Q: A tryptophan sits just ahead of the active-site cysteines in this target, thioredoxin from Cavenderia fasciculata. How does an antibody Fv meet it?

Target: MSYIEPKSAQEFDSAIESALKNDPYVVIYYTATWCGPCRAIAPVFTKSSQDNTNVKFFKVDIDLTQESPRVATISSVPKFEFYKSGSKVSEFAGASAANLNKSVADLQA

Starting Fv: VH: QVQLQQSDAELVKPGASVKISCKASGYDFTYSFIHWVKQKPEQGLEWIGYIILENGDTKYNEKFKGKATLTADKSSSTAYMQLNSLTSEDSAVYFCKMLINDYWGQGTTLTVSS VL: DIVMTQSQKFMSTSLGNRVSVTCKASQNIGGYLAWFQQKPGQSPKTLIYSATNRKSGVPDRFTGSGSGTDFTLTINNVQSEDLAEYFCQQRLSETLTFGGGTKLEIK

Here is the predicted structure of the unmutated complex.
Amino acid sequence: MSYIEPKSAQEFDSAIESALKNDPYVVIYYTATWCGPCRAIAPVFTKSSQDNTNVKFFKVDIDLTQESPRVATISSVPKFEFYKSGSKVSEFAGASAANLNKSVADLQA
Amino acid sequence: QVQLQQSDAELVKPGASVKISCKASGYDFTYSFIHWVKQKPEQGLEWIGYIILENGDTKYNEKFKGKATLTADKSSSTAYMQLNSLTSEDSAVYFCKMLINDYWGQGTTLTVSS
Amino acid sequence: DIVMTQSQKFMSTSLGNRVSVTCKASQNIGGYLAWFQQKPGQSPKTLIYSATNRKSGVPDRFTGSGSGTDFTLTINNVQSEDLAEYFCQQRLSETLTFGGGTKLEIK
Repeated sequence: MSYIEPKSAQEFDSAIESALKNDPYVVIYYTATWCGPCRAIAPVFTKSSQDNTNVKFFKVDIDLTQESPRVATISSVPKFEFYKSGSKVSEFAGASAANLNKSVADLQA
Repeated sequence: QVQLQQSDAELVKPGASVKISCKASGYDFTYSFIHWVKQKPEQGLEWIGYIILENGDTKYNEKFKGKATLTADKSSSTAYMQLNSLTSEDSAVYFCKMLINDYWGQGTTLTVSS
Repeated sequence: DIVMTQSQKFMSTSLGNRVSVTCKASQNIGGYLAWFQQKPGQSPKTLIYSATNRKSGVPDRFTGSGSGTDFTLTINNVQSEDLAEYFCQQRLSETLTFGGGTKLEIK
């Protein structure tokens, strides 16, 4: 179990609130089952979550979590957000393995 | 605030082509999917396809391949749908839509009449 | 493609009644089903997401149920403003197919 996969908006809101208070590094990956580019980057995300055990990873299905305030602002997938000590330090959209790997490394630097 | 503004209603003759626009504003739409939906009273809603504004990548409902061509102008945040070889079956209201939070364009009525 | 079927095209009811709109998927879509309401002259709006969850601002009298292939939108205590067309949509695959719609009339 390398990432948290909320099944509802309420589950996501509760888990992310706790993570941002308690964990120094958090990554949020927004995805959808109908998203082709998401399928392409999913293995890279999974590998990253397994390789970086000091980072808390969230895989968030936007269709299951629509009413979450964080998901309400998402207009594209795949989308990645990077938090350090509760504050968002970077984000990007699109299926870039290079950007994902660099951003996770930079987060911990 | 996010807005999707579509071009005005069109009255065209059979055999012609038409290009419907959908201008997005109020957010950074670089990696946004713009979906297109056809609505006829007796057939309900039909998904046509999507385009990703950043790179122009498209996916089409097989039924609409050859009928619809989706393009985008990234610099103006505008998606376009061209409909070719128009017939009376193409008379409908066409919507552009973003995926989340019910962001729909206002619809563009296309009437194909001889 | 996943075909979505709404077998009733029209329904009539009276104020205060309970109605159920049904939707059937041609294959298992789990809970990846949305219900839309479209009032005359308006764009559609989401009522229910993930088969059972109401969108914020949607009255409690709207209830979604079902999973897999068979789905129901139930409207309890029907109000005059519920005059609309109701559509289901699968959100599992890229084709994002819709049901044919059910028009609700209120007498």

A: That tryptophan is target W34, and heavy F33 and L99 and light E94 and L96 gather around it. The heavy chain also reaches target A72 to V77, while the light chain covers T33 and much of D61 to E67. Numbering is sequential along each chain. Every structure and outcome here is a computational prediction, with no assay behind it.

Q: What does light T95R, in CDR-L3, do?

A: Predicted binding is stronger, and this variant becomes the reference, the best design so far and the base for further mutations. Neither side chain touches the target steadily. Elsewhere, heavy F29 replaces Y27 against target S75, and the heavy Y31 backbone gains a hydrogen bond to S76, while light E94 loses its salt bridge to R39. Any benefit seems indirect.

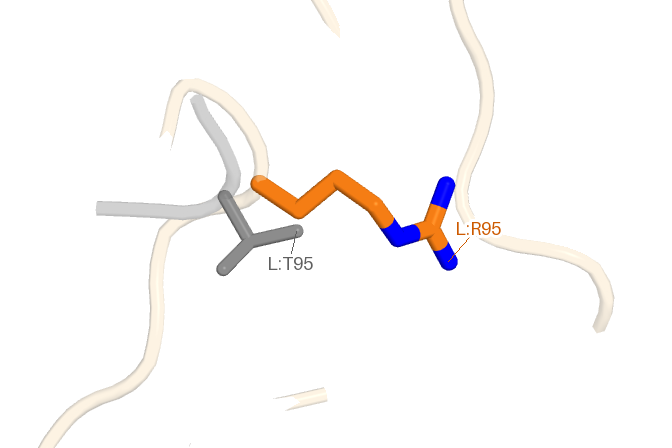
Light T95R, with no target residue near enough to draw; close-ups show the old side chain in gray, the new in orange and target residues in blue. The close-ups each come from a single predicted structure, whose polar contacts are dashed; the text goes by what most predictions agree on, which may be fewer bonds.

Q: What about heavy D28K/I100N, in CDR-H1 and CDR-H3, with light E94D?

A: The variant falls far behind in the prediction. Heavy D28 has a salt bridge to target K79 and backbone hydrogen bonds to S75 and S76; lysine, which shares K79's charge, keeps none of them. Heavy I100 nestles among W34, I62 and S75 to V77, whereas asparagine only grazes I74. Light D94 still meets W34. The heavy mutations look the likelier causes, but their effects cannot be separated.

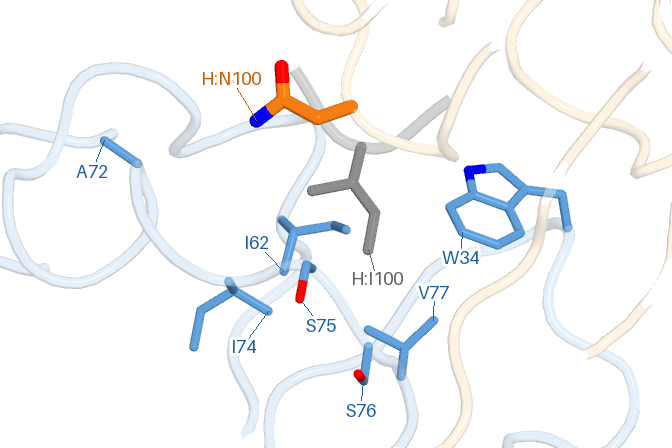
Heavy I100N with target W34, I62, A72 and I74 to V77.

Q: And light S93T, in CDR-L3?

A: The prediction is essentially unchanged, so the reference stays. Both residues merely brush target W34, and the added methyl finds no new contact.

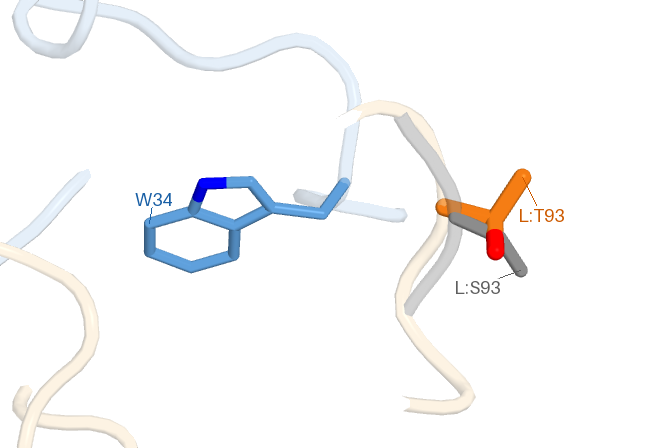
Light S93T beside target W34.

Q: How does heavy I100T fare?

A: It comes out ahead in the prediction and joins light T95R in the reference. Threonine keeps isoleucine's contacts with target W34, I62 and S75 but gives up S76 and V77. A smaller, partly polar side chain that is still branched may better suit a spot bordered by both hydrophobic residues and serines.

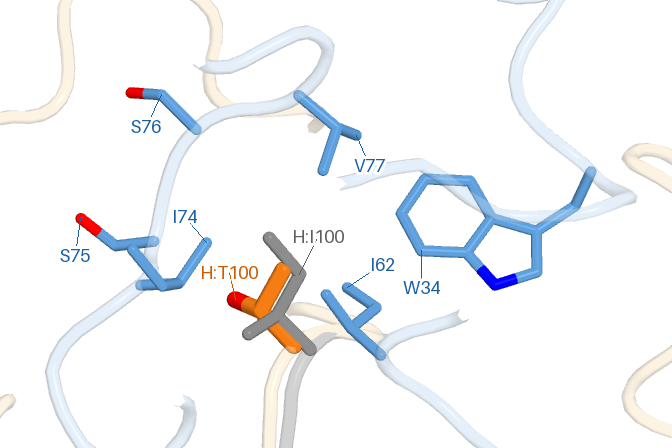
Heavy I100T with target W34, I62 and I74 to V77.

Q: What happens next door, with heavy L99V?

A: Predicted binding is weaker. Valine still touches target W34, as leucine does, but light K55 loses its salt bridge to E67. The shorter side chain may support the neighbouring loops less well, though the local contacts do not show why.

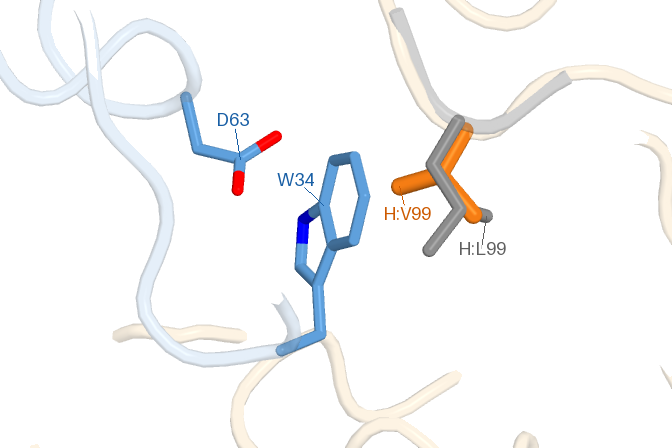
Heavy L99V with target W34 and D63.

Q: What about heavy S32A, in CDR-H1?

A: It is level with the reference in the prediction and is not kept. Serine hydrogen-bonds to the backbone of target S75, while alanine only skims S75 and S76. Heavy D28 also loses its backbone bond to S75. Apparently neither bond is essential.

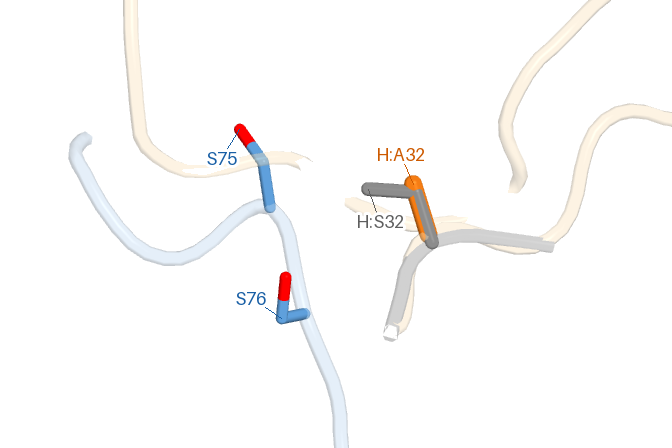
Heavy S32A with target S75 and S76.

Q: And heavy T30S, in the same loop?

A: Predicted binding hardly moves, and the reference keeps threonine. This position hydrogen-bonds to target S76 through its backbone, which serine does equally well.

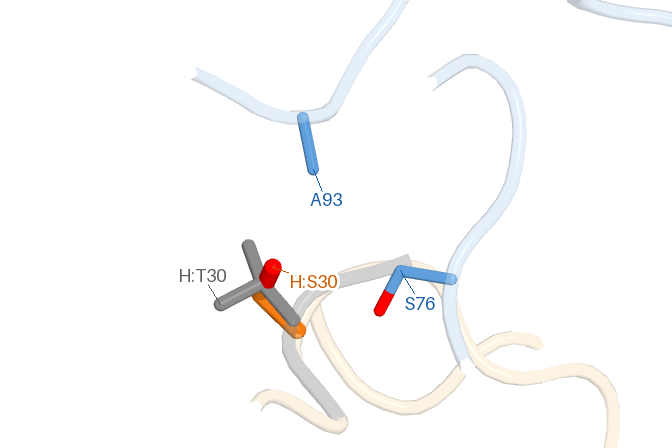
Heavy T30S with target S76 and A93.

Q: What does the framework mutation light Y49K do?

A: It comes out behind in the prediction. Tyrosine lies against target Q66 and E67, but lysine keeps only Q66, despite a charge that might attract E67. Light K55 loses its bonds to both, and light S56 its backbone bond to E67. Heavy N101 gains a hydrogen bond to the I74 backbone, evidently too little to compensate. The ring probably helps organize this polar patch.

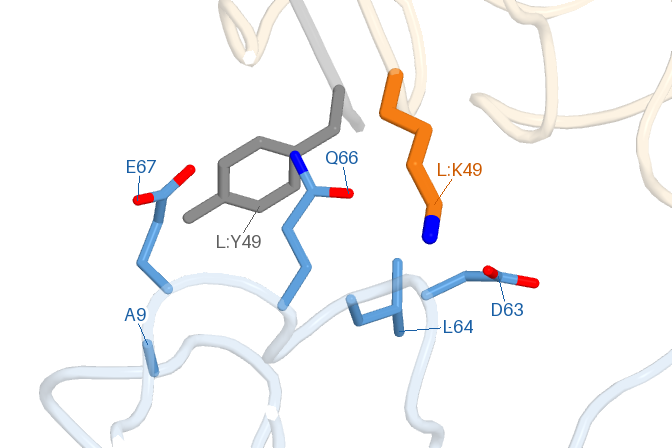
Light Y49K with target A9, D63, L64, Q66 and E67.

Q: How about heavy S32H with light R54H/E94K, in CDR-L2 and CDR-L3?

A: Predicted binding is far weaker. In the reference, heavy S32 bonds to the target S75 backbone, light R54 grazes E67 and light E94 rests against W34. The variant cannot be placed reliably on the target, so its contacts are unknown. Crowding at heavy 32 or charge reversal at light 94 could contribute, but neither is isolated.

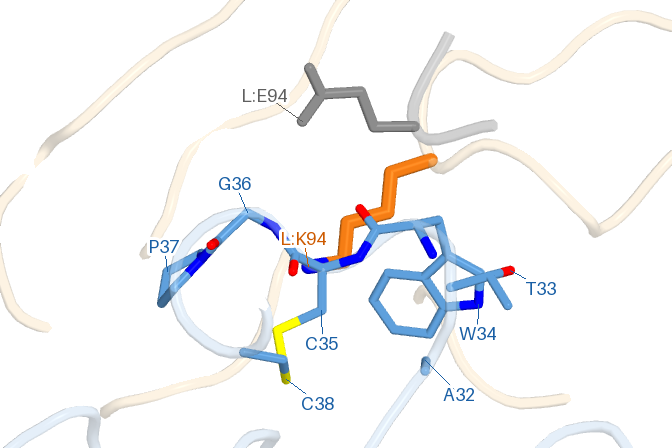
Light E94K, with the variant laid onto the earlier design's pose, beside target A32 to C38.

Q: What does heavy T100P give?

A: Weaker predicted binding. Proline keeps threonine's contacts and adds target S76 and V77, and heavy N101 gains a bond to the I74 backbone. However, heavy M98 leaves S75, and the salt bridge from light K55 to E67 goes. Proline's constrained backbone may distort CDR-H3. As with isoleucine, touching more of the target here brings no predicted advantage.

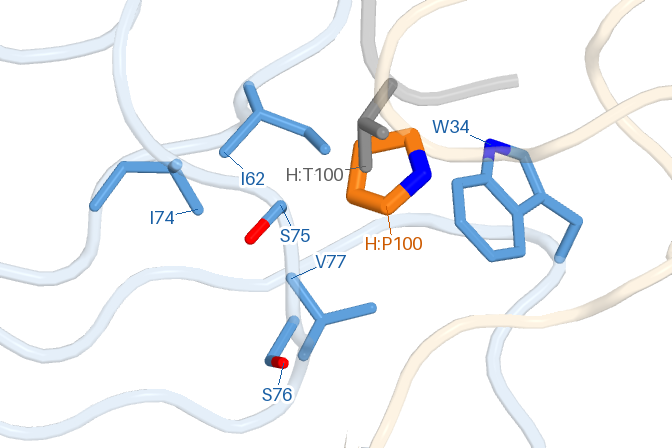
Heavy T100P with target W34, I62 and I74 to V77.

Q: And heavy D102P, further along CDR-H3?

A: This variant trails the reference in the prediction. Aspartate and proline both make only glancing contact with target Q66. Heavy T100 gains contact with V77, and T100 and N101 gain hydrogen bonds to the target backbone, so the contacts do not explain the decline. The cost may lie within the loop itself.

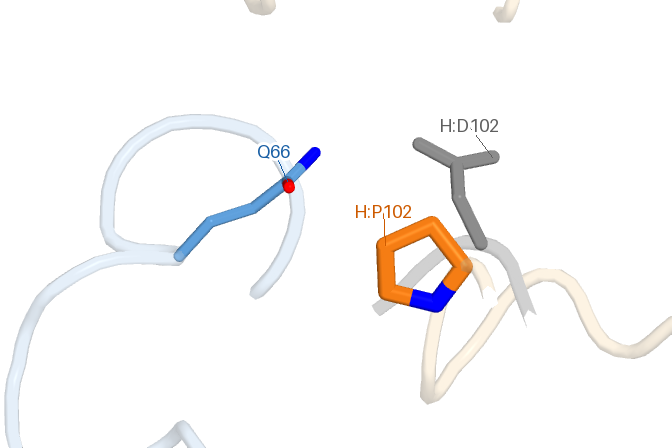
Heavy D102P beside target Q66.

Q: What about heavy Y27H/T30K, in CDR-H1, with light R91N, in CDR-L3?

A: Together they land far behind in the prediction. Heavy 27 loses its contact with target T73, and heavy 30 its backbone bond to S76. Light N91 keeps the backbone bond to T33 but swaps arginine's salt bridge with D63 for a neutral hydrogen bond. Light K55 also loses its salt bridge to E67. No single mutation can be blamed.

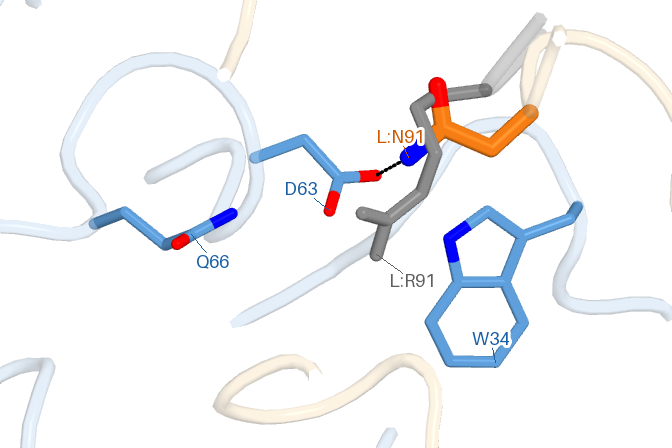
Light R91N with target W34, D63 and Q66.

Q: How does heavy Y31G, in CDR-H1, compare?

A: Predicted binding becomes much weaker. Tyrosine lies against target P37, S76, A93 and G94, while its backbone hydrogen-bonds to S76 and V77. Glycine retains only faint contact with S76 and V77. The bond from heavy D28 to S76 and the salt bridge from light K55 to E67 also vanish. The ring likely both covers the surface and holds the backbone in place.

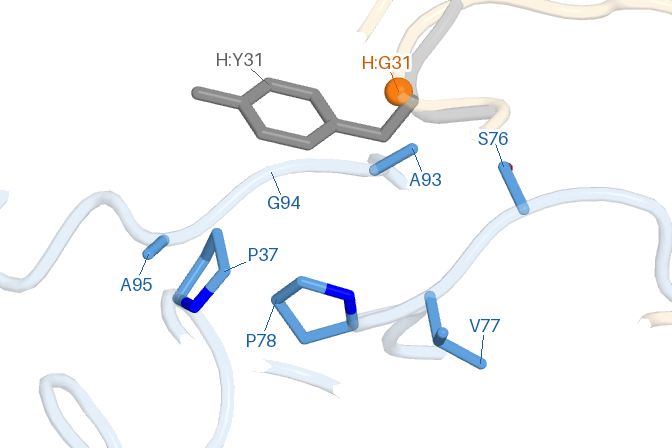
Heavy Y31G with target P37, S76 to P78 and A93 to A95.

Q: And light R91Y?

A: The prediction puts it far behind. Tyrosine keeps the backbone bond to target T33 and leans on W34 and D63, but cannot form arginine's salt bridge to D63. Bonds from light K55 and S56 to E67, and from heavy T30 to S76, are lost too. The variant with asparagine here also lacks the D63 bridge, which suggests the positive charge matters.

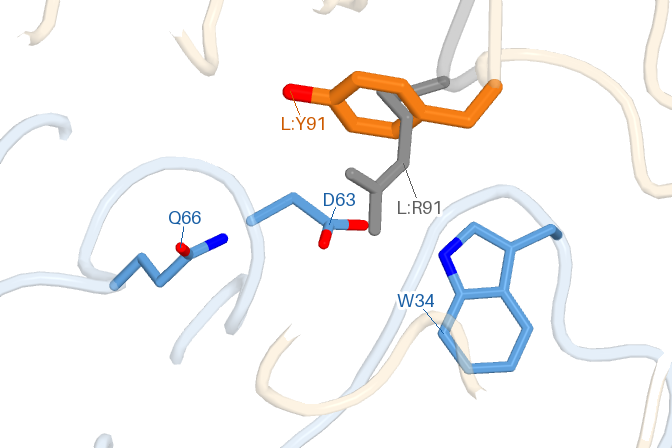
Light R91Y with target W34, D63 and Q66.

Q: What does heavy S32Q do?

A: It makes predicted binding far weaker. Glutamine presses against target S75 in place of serine's hydrogen bond. Although heavy T100 gains a bond to the S75 backbone, heavy F29 loses S75, and D28 and T30 lose their backbone bonds to S76. Since alanine is tolerated, bulk probably pushes CDR-H1 out of position, which also fits the variant containing histidine.

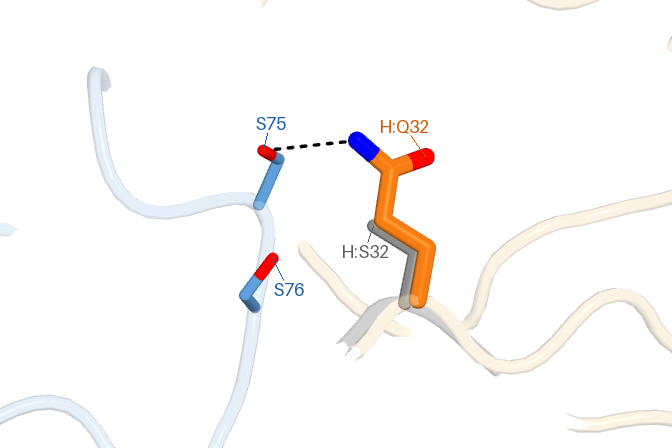
Heavy S32Q with target S75 and S76.

Q: What about heavy Y27S?

A: The prediction is about even, and tyrosine stays. Serine trades the ring's contact with target T73 for a hydrogen bond to S75, so an aromatic seems optional here.

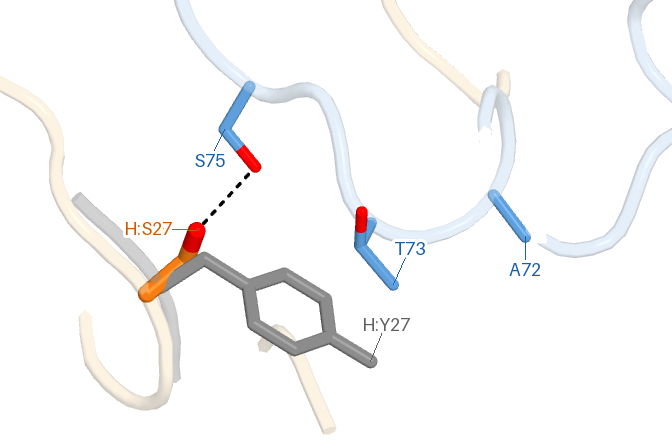
Heavy Y27S with target A72, T73 and S75.

Q: And heavy F29L/T30S/Y31F, all in CDR-H1?

A: Predicted binding is stronger, making this the new reference. L29 touches target S75 more lightly than phenylalanine does, and S30 keeps the backbone bond to S76. F31 loses P37 but preserves tyrosine's other contacts, including the backbone bonds. Light L92 gains a backbone bond to W34, while heavy D28 loses its bond to S75 and nears the like-charged E91. T30S alone is neutral, which hints at the other two mutations, but neither is isolated and the contacts offer no clear cause.

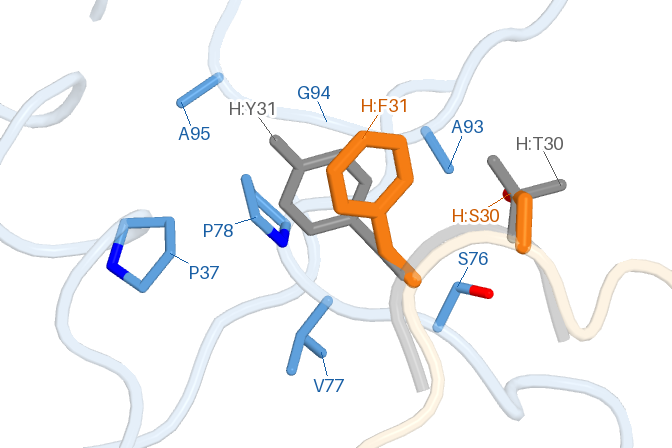
Heavy Y31F and T30S with target P37, S76 to P78 and A93 to A95.

Q: Which design is best overall?

A: That one, with heavy F29L/T30S/Y31F/I100T and light T95R. It comes out far ahead of the start in the prediction, with a confidently modelled interface.

Final Fv: VH: QVQLQQSDAELVKPGASVKISCKASGYDLSFSFIHWVKQKPEQGLEWIGYIILENGDTKYNEKFKGKATLTADKSSSTAYMQLNSLTSEDSAVYFCKMLTNDYWGQGTTLTVSS VL: DIVMTQSQKFMSTSLGNRVSVTCKASQNIGGYLAWFQQKPGQSPKTLIYSATNRKSGVPDRFTGSGSGTDFTLTINNVQSEDLAEYFCQQRLSERLTFGGGTKLEIK

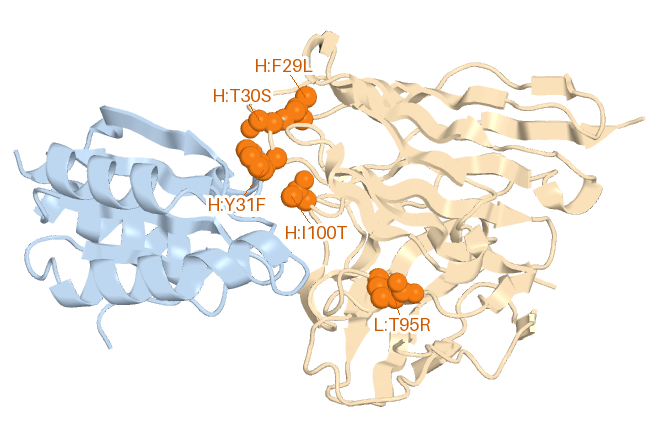
The whole final complex, with the target in pale blue, the binder in pale orange and side chains that differ from the start as orange spheres.

Q: So what does this target want from a binder?

A: The predictions favor surrounding target W34 with heavy F33, leucine at heavy 99 and a compact threonine at heavy 100. Along target S75 to V77, they favor CDR-H1 backbone hydrogen bonds, a small residue at heavy 32, and an aromatic at heavy 31 reaching A93 and G94. Heavy D28 pairs with target K79, though its value is not isolated.

On the acidic side, they favor light R91 against target D63, and light Y49 with K55 against Q66 and E67. Arginine at light 95 helps in the prediction without steady contact, while heavy 27 and 30 and light 93 tolerate the small polar replacements tried.

The predictions disfavor glycine at heavy 31, bulk at heavy 32, valine at heavy 99, proline at heavy 100 or 102, lysine at light 49, and giving up the charge at light 91, even when new contacts appear in exchange.